User: The target is a transcriptional regulator, possibly just one domain of it, and the binder is a nanobody.

Target: MKTPRRQTLENRAARLGLRLSEAGLHVKMEAANNCEAMPRWELSDGKYQDSLCGYATLAEVSEALDHKEIMAEL

Starting nanobody: QVQLVESGGGLVQTGDSLRLSCAASGRTFIVATLGWFRQAPGKERELVAAIRWSSGRTYYADFAKGRFTISRDNAKNMLYLRMSSLKPEDTAVYYCAALIDYSWRTSPEDYDYWGQGTQVTVSS

Predicted complex (target, then binder):
Amino acid sequence: MKTPRRQTLENRAARLGLRLSEAGLHVKMEAANNCEAMPRWELSDGKYQDSLCGYATLAEVSEALDHKEIMAEL
Amino acid sequence: QVQLVESGGGLVQTGDSLRLSCAASGRTFIVATLGWFRQAPGKERELVAAIRWSSGRTYYADFAKGRFTISRDNAKNMLYLRMSSLKPEDTAVYYCAALIDYSWRTSPEDYDYWGQGTQVTVSS
């Protein structure tokens, strides 16, 4: 099944030097006891994690990319 | 910049509840995450709880789970920490802190803006 929303977000992340992927075991283990919701997604720049709790939804990923795009223009 | 001002600290008894407030002002649109830290005498500052400003998703330190609730009011630029079942070991200066990176940092050196702190003292 194709998800144009996911592909769009992957492209936006790539323009910022980030990779959007499904949350890996490391992110899920760090989130298990301390974060409100288990992550489904993560953004990575090769230094492992953009966020300890990852992202629960693609909507949250979009919010993060919105913020990063604004900060890049400042 | 961003300015943070805490209030609501004081002297309370074991078992009491207390709500801390933090007023944010200035360029608040750059804030991604807000958090509460505390520092007890002779100890290092430690994260109590953090909240994603936009989504309201939360992070709690182990000692805070079940006793403390972080919340925010975006319209008023306010961050809150409701503390219940307070114990003498919760005695500390509590700090409001802001992170402009869209991430979940737990280390105090990663946070960008800080309030001056509010003292909470819990007596036996």
């Amino acid at each position: 099944m194709k998800t144009p929303r996911r592909q769009t977000l992957e492209n936006r992340a790539a323009r910022l030097g980030l990779r959007l992927s499904e949350a890996g075991l490391h992110v899920k283990m760090e989130a298990a006891n301390n974060c409100e919701a288990m992550p489904r997604w993560e953004l990575s720049d090769g230094k492992y994690q953009d966020s300890l709790c990852g992202y629960a939804t693609l909507a949250e990923v979009s919010e993060a990319l919105d913020h990063k795009e604004i900060m890049a223009e400042l | 910049q961003v300015q943070l001002v805490e209030s609501g600290g004081g002297l309370v008894q074991t078992g009491d509840s207390l709500r801390l407030s933090c007023a944010a002002s200035g360029r608040t649109f750059i804030v991604a995450t807000l958090g509460w830290f505390r520092q007890a005498p002779g100890k290092e500052r430690e994260l109590v709880a953090a909240i994603r400003w936009s989504s309201g998703r939360t992070y709690y330190a182990d000692f805070a789970k079940g006793r403390f609730t972080i919340s925010r009011d975006n319209a008023k630029n306010m961050l809150y920490l409701r503390m219940s079942s307070l114990k003498p070991e919760d005695t500390a200066v509590y700090y409001c802190a802001a992170l402009i990176d869209y991430s979940w940092r737990t280390s105090p050196e990663d946070y960008d803006y800080w309030g001056q702190g509010t003292q909470v003292t819990v007596s036996s």

Where do they meet?

Model: The site spans the target's N33 to A37 stretch, a loop from D50 to Y55, and a helix face from E60 to M71. The nanobody uses all three CDR loops and some framework. Numbering is sequential along each chain, not by an antibody scheme. All structures and changes in binding here are computed, not measured.

User: Does the nanobody swap pair R57S+R105Y help or hurt?

Model: It is predicted to hurt, so the starting design remains the current lead. In CDR2, R57 hydrogen-bonds to the target backbone at A37, C53 and G54 and forms a salt bridge with target E60. Serine seems too short to replace these links. In CDR3, Y105 gains contact with target D50, apparently without making up the loss.

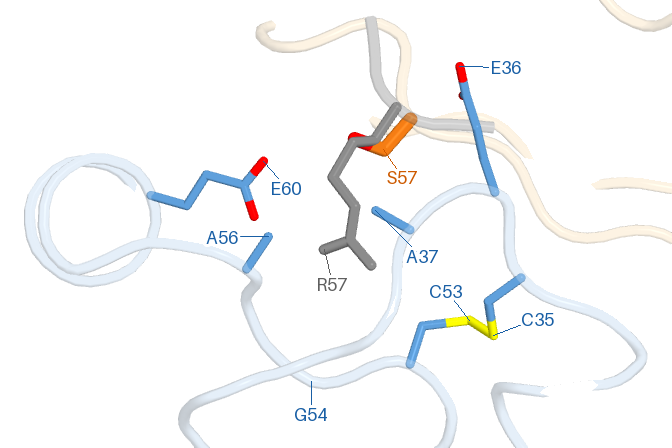
R57S near target A37, C53, G54 and E60, with the old side chain gray, the new one orange and target residues blue. The close-ups each come from a single predicted structure, whose polar contacts are dashed; the text counts only contacts that most of the models share.

User: With Y59W+D101E, would the nanobody be worse at binding the target, or better?

Model: Better, by prediction, and both swaps carry forward. In CDR2, W59 keeps contact with target N34 and C53 and trades C35 for L52. In CDR3, D101 has a salt bridge to target K68 but sits near the like-charged target D50, whereas E101 makes no lasting contact. Better hydrophobic contact or less repulsion could explain the gain.

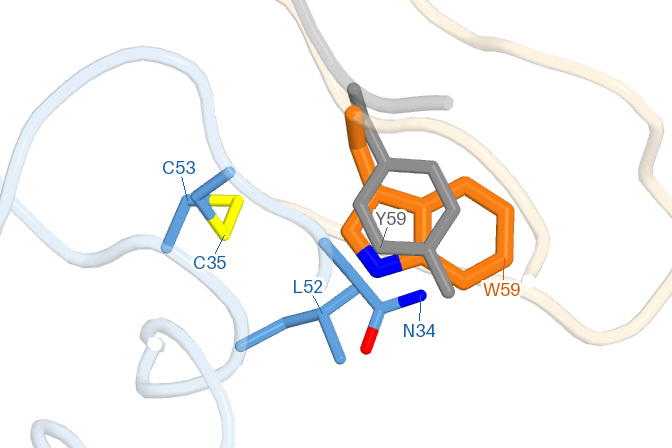
Y59W beside target N34, C35, L52 and C53.

User: How does predicted affinity change with F29R+I30L?

Model: It falls, and the current lead stays. In CDR1, I30 rests against target M71 and bonds through its backbone to target H67, while leucine only grazes both. F29 has little contact to lose and R29 finds no steady partner, so position 30 is the likelier cause.

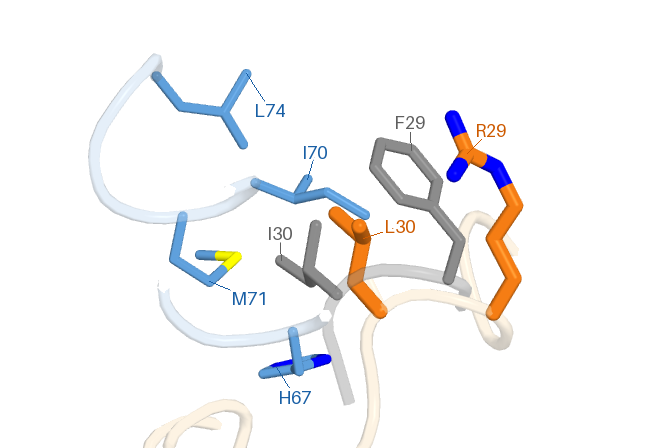
F29R+I30L near target H67, I70, M71 and L74.

User: Relative to the current lead, would W59F+W104I raise or lower binding?

Model: Raise it, the prediction says, making this the current lead. F59 touches the same target residues as W59. In CDR3, I104 gives up tryptophan's bonds to target D50 and G54, but its backbone bonds to target S51 and the L52 backbone. Binder R52 also gains bonds to those two and contact with target Y55. The smaller side chains may let the target loop settle closer.

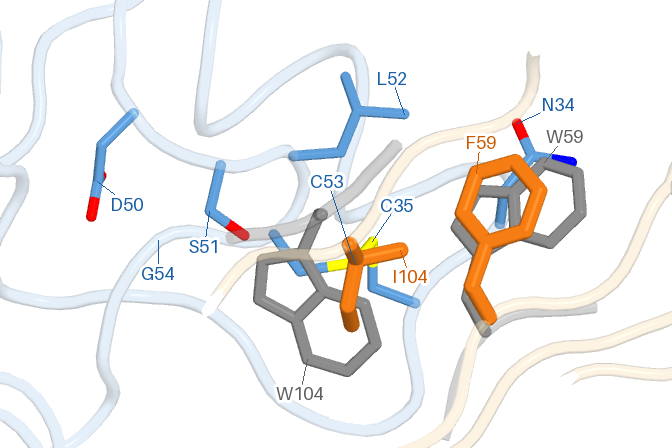
W59F+W104I beside target N34 and the loop from D50 to G54.

User: Does Y102D+I104M help or hurt?

Model: It hurts predicted binding badly and is dropped. Binder Y102 lies against target Y55, E63, A64 and H67, and of these aspartate keeps only A64, though it also touches K68. M104 loses the backbone bonds to target S51 and L52. CDR3 thus seems to loosen on both helix and loop.

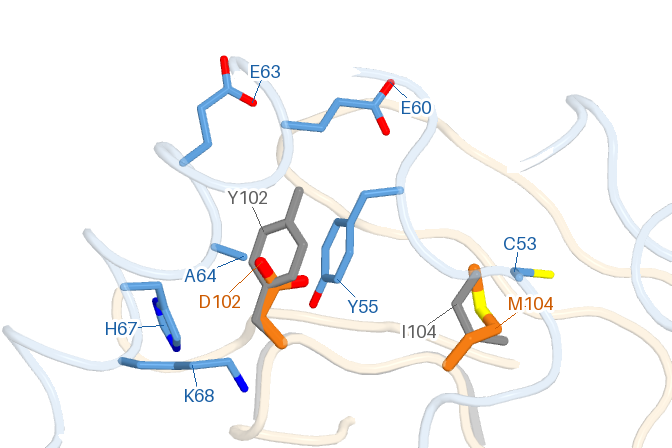
Y102D+I104M near target C53, Y55, E63, A64 and H67.

User: Would the nanobody bind better or worse with F59K+Y102V?

Model: Far worse, as modelled, so the current lead stands. The variant cannot be placed reliably on the target, leaving no new contacts to interpret. Removing the rings that cover target L52 and C53 on one side and the helix on the other is a plausible cause.

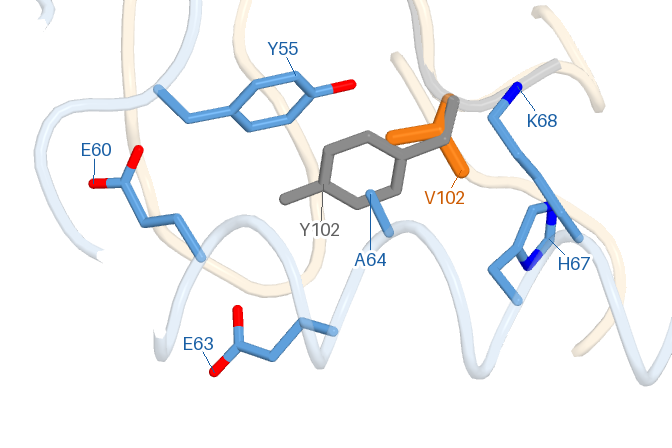
Y102V with target Y55, E63, A64, H67 and K68.

User: What happens to predicted affinity with Y102T+S103K?

Model: It drops, and neither swap is kept. T102 still touches target A64 and H67 and bonds to K68, but no longer reaches Y55 or E63. K103 touches target D50 and S51 without serine's bond to the D50 backbone. Either loss could matter.

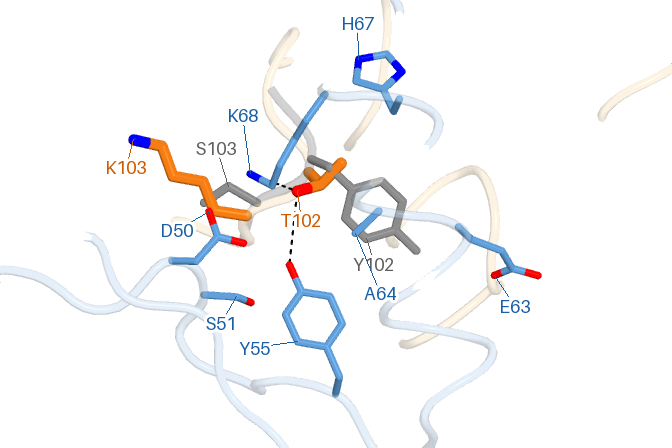
Y102T+S103K beside target D50, S51, Y55, H67 and K68.

User: Should I100T+I104W raise or lower binding?

Model: It is expected to lower it, leaving the current lead in place. In CDR3, T100 keeps the backbone bond to target H67 but loses contact with M71. W104 bonds to target G54 instead of S51 and L52, and binder R52 loses its hydrogen bonds to that loop, reversing much of what appears in round four.

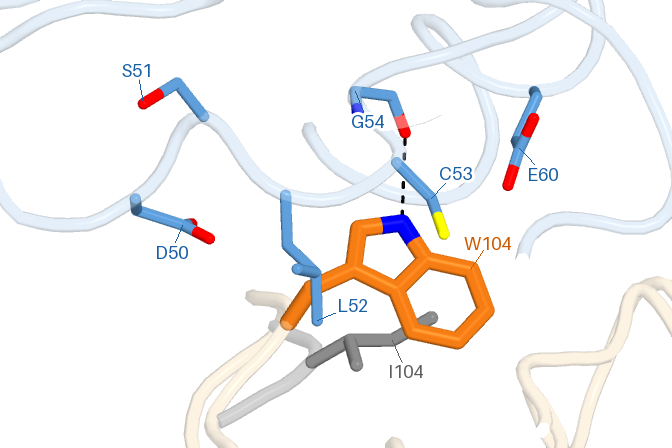
I104W beside the target loop from D50 to G54.

User: Is F59Y+I104W a help or a hindrance?

Model: A predicted hindrance, so it is set aside. Y59 meets the same target residues as F59. With W104, both that position and binder R52 again lose their bonds to target S51 and L52. The repetition points toward tryptophan, although it is not tested alone.

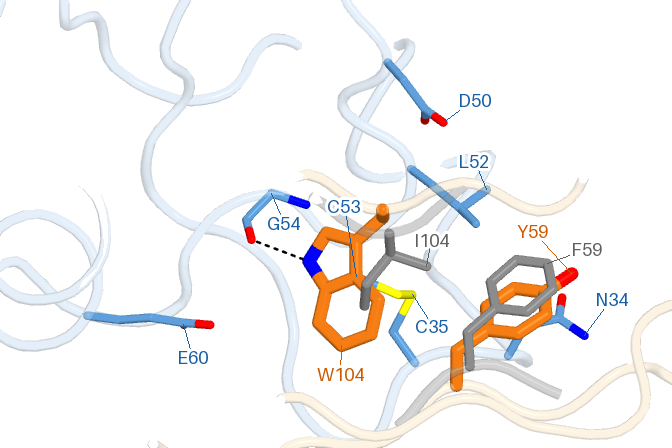
F59Y+I104W near target N34, L52, C53 and G54.

User: Would F29S+R57K leave the nanobody a better or worse binder?

Model: Much worse, in the prediction, and the current lead is unchanged. K57 retains the salt bridge to target E60 and the bond to G54, but not the bonds to A37 and C53, so charge alone seems a poor substitute for arginine. Binder I30 also loses target H67 and M71, perhaps because F29 helps shape CDR1.

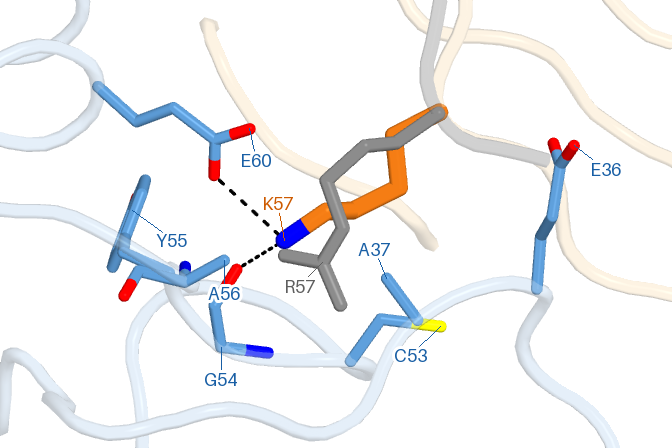
R57K among target A37, C53, G54 and E60.

User: Describe the change in predicted affinity from R52G+R57V.

Model: It falls steeply, and the pair is discarded. In the current lead, these CDR2 arginines both bond to the target loop's backbone and pair with target E60. The variant has no dependable bound structure, so blaming the loss of that network is only an inference.

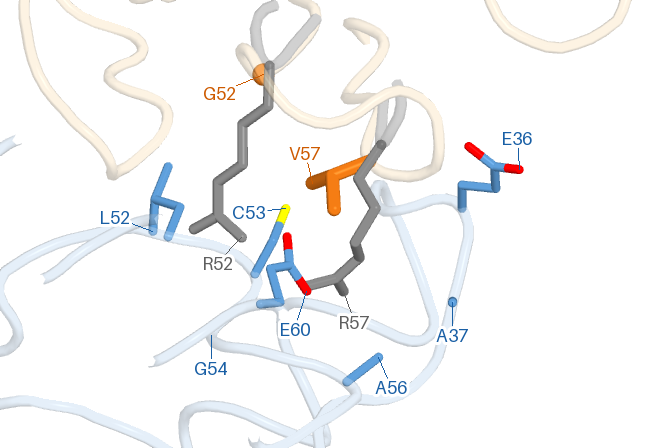
R52G+R57V laid onto the earlier design's pose, near target A37, L52, G54 and E60.

User: Would F59I+S103T raise or lower binding against the current lead?

Model: Lower it greatly, as computed, so neither swap stays. I59 touches target N34 but loses L52 and C53, while T103 keeps serine's contacts. Binder R52, R57 and T58 each lose a bond to the target backbone. The ring at 59 may help seat CDR2 as a whole.

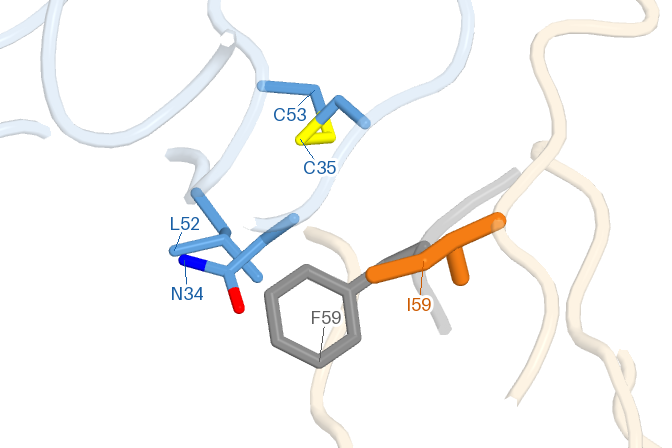
F59I beside target N34, C35, L52 and C53.

User: Does R57L+T58I help or hurt?

Model: It is predicted to help and becomes the current lead. L57 gives up arginine's hydrogen bonds and salt bridge and nestles against target A37 and C53. I58 keeps the backbone pairing with target E36 and replaces threonine's other bonds there with packing. Nonpolar contact may suit this patch because burying polar groups carries a cost. Leucine could fill it in a way serine, lysine and valine do not, though its share cannot be separated from that of I58.

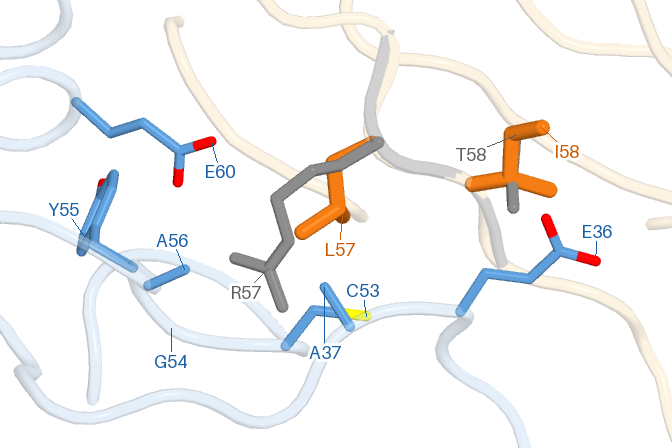
R57L+T58I near target E36, A37, C53 and E60.

User: Would S54P+L57F make it a better or worse binder?

Model: Far worse, by prediction, so the current lead holds. P54 touches target E63 but lacks serine's hydrogen bond to it, although binder S55 gains bonds there. F57 extends its reach to target C35 and E60, yet binder R52 loses its bond to target L52, and binder Y102 its bond to target K68. A rigid proline or a bulky ring may shift the fit.

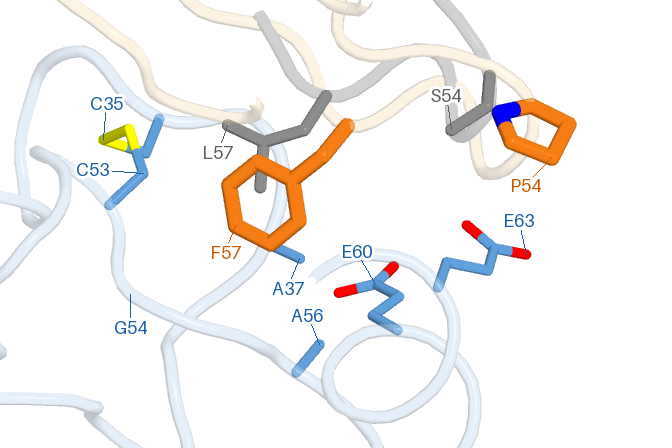
S54P+L57F beside target C35, A37, C53, E60 and E63.

User: How does predicted affinity respond to I58T+I104W?

Model: It falls sharply, and both isoleucines stay. T58 regains hydrogen bonds to target E36 in place of packing. W104 once more lacks the backbone bonds to target S51 and L52, and binder R52 loses its bonds to them too, which again suggests that tryptophan fits this loop less well.

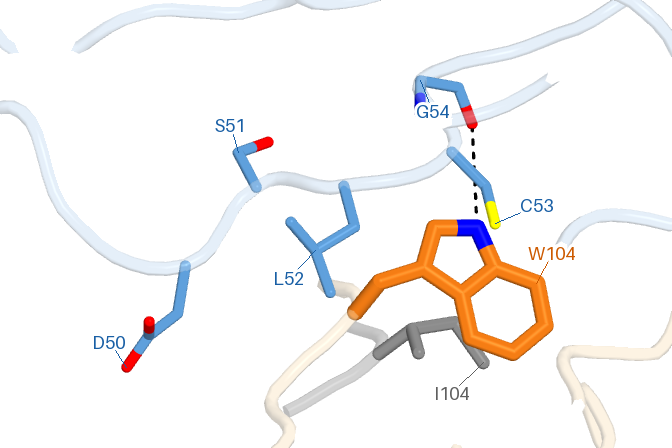
I104W with target D50, S51, L52, C53 and G54.

User: Is R52H+I58A expected to raise or lower binding?

Model: It is expected to lower it considerably and is not kept. R52 bonds to target S51 and the backbone of L52 and G54, and lies against Y55, whereas histidine merely brushes S51. A58 preserves both kinds of contact with target E36, so the missing arginine is the likelier cause.

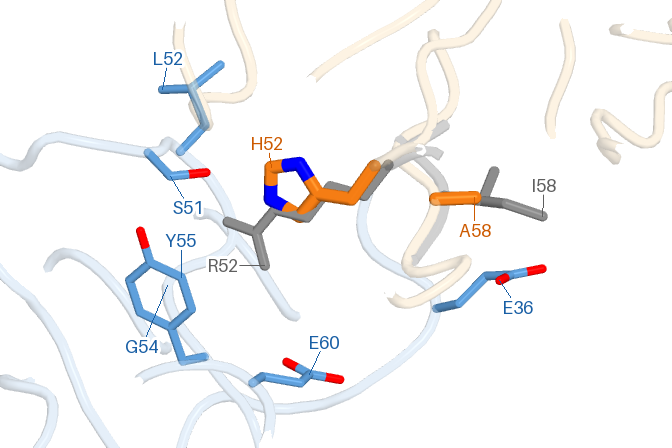
R52H+I58A near target E36, S51, L52, G54 and Y55.

User: Does S103T+I104L help or hurt?

Model: It hurts predicted binding a great deal, so the current lead remains. T103 loses the bond to the target D50 backbone and only skims that loop. L104 keeps isoleucine's contacts, but binder F59 loses touch with target L52. These modest changes do not fully explain so large a drop.

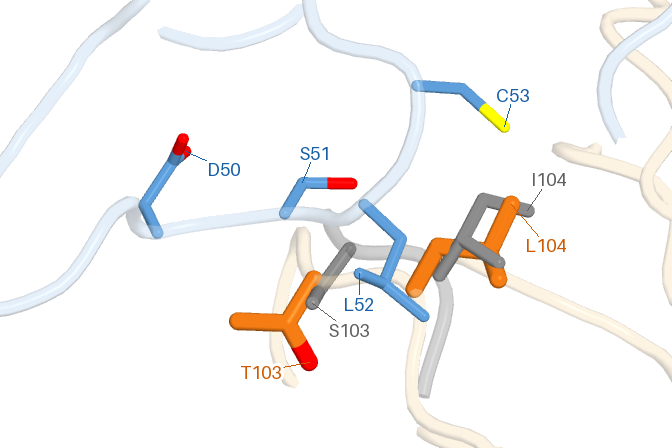
S103T+I104L beside target D50, S51, L52 and C53.

User: Which design comes out best overall?

Model: The one from round thirteen, which carries R57L+T58I+Y59F+D101E+W104I relative to the start. It is predicted to bind far better than the starting nanobody, and its interface is modelled with confidence.

Final nanobody: QVQLVESGGGLVQTGDSLRLSCAASGRTFIVATLGWFRQAPGKERELVAAIRWSSGLIFYADFAKGRFTISRDNAKNMLYLRMSSLKPEDTAVYYCAALIEYSIRTSPEDYDYWGQGTQVTVSS

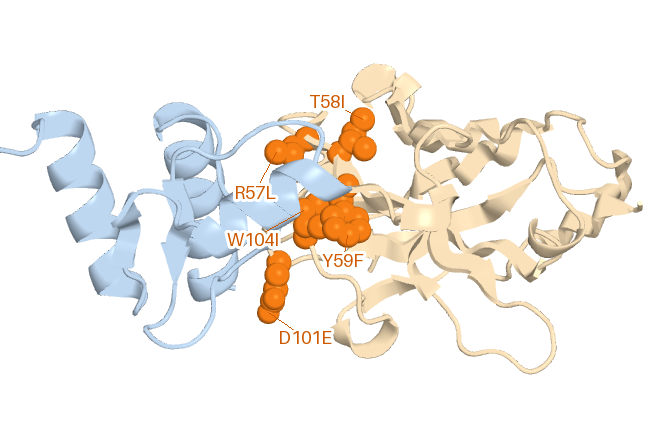
The whole final complex, with the target pale blue, the binder pale orange and side chains that differ from the start as orange spheres.

User: What does this target want from a binder?

Model: Since the swaps come in pairs, preferences at single positions are inferred. At the target loop, the predictions favor a long hydrogen-bond donor, arginine, at binder position 52, a small serine at 103, and isoleucine at 104, whose backbone pairs with target L52. Nearby they favor phenylalanine at 59 over target N34, L52 and C53, and medium-sized nonpolar residues at 57 and 58 against target E36, A37 and C53. On the target helix they favor the broad ring of binder Y102, with binder I30 and I100 against target M71 and binder S54 bonding to target E63.

The predictions disfavor designs with tryptophan at 104, nonaromatic residues at 59 or 102, a shorter side chain at 52, or proline at 54 combined with phenylalanine at 57. Even conservative swaps at 30, 103 and 104 appear in losing pairs. Above all, the predictions favor snug packing that preserves the hydrogen bonds to the target loop's backbone.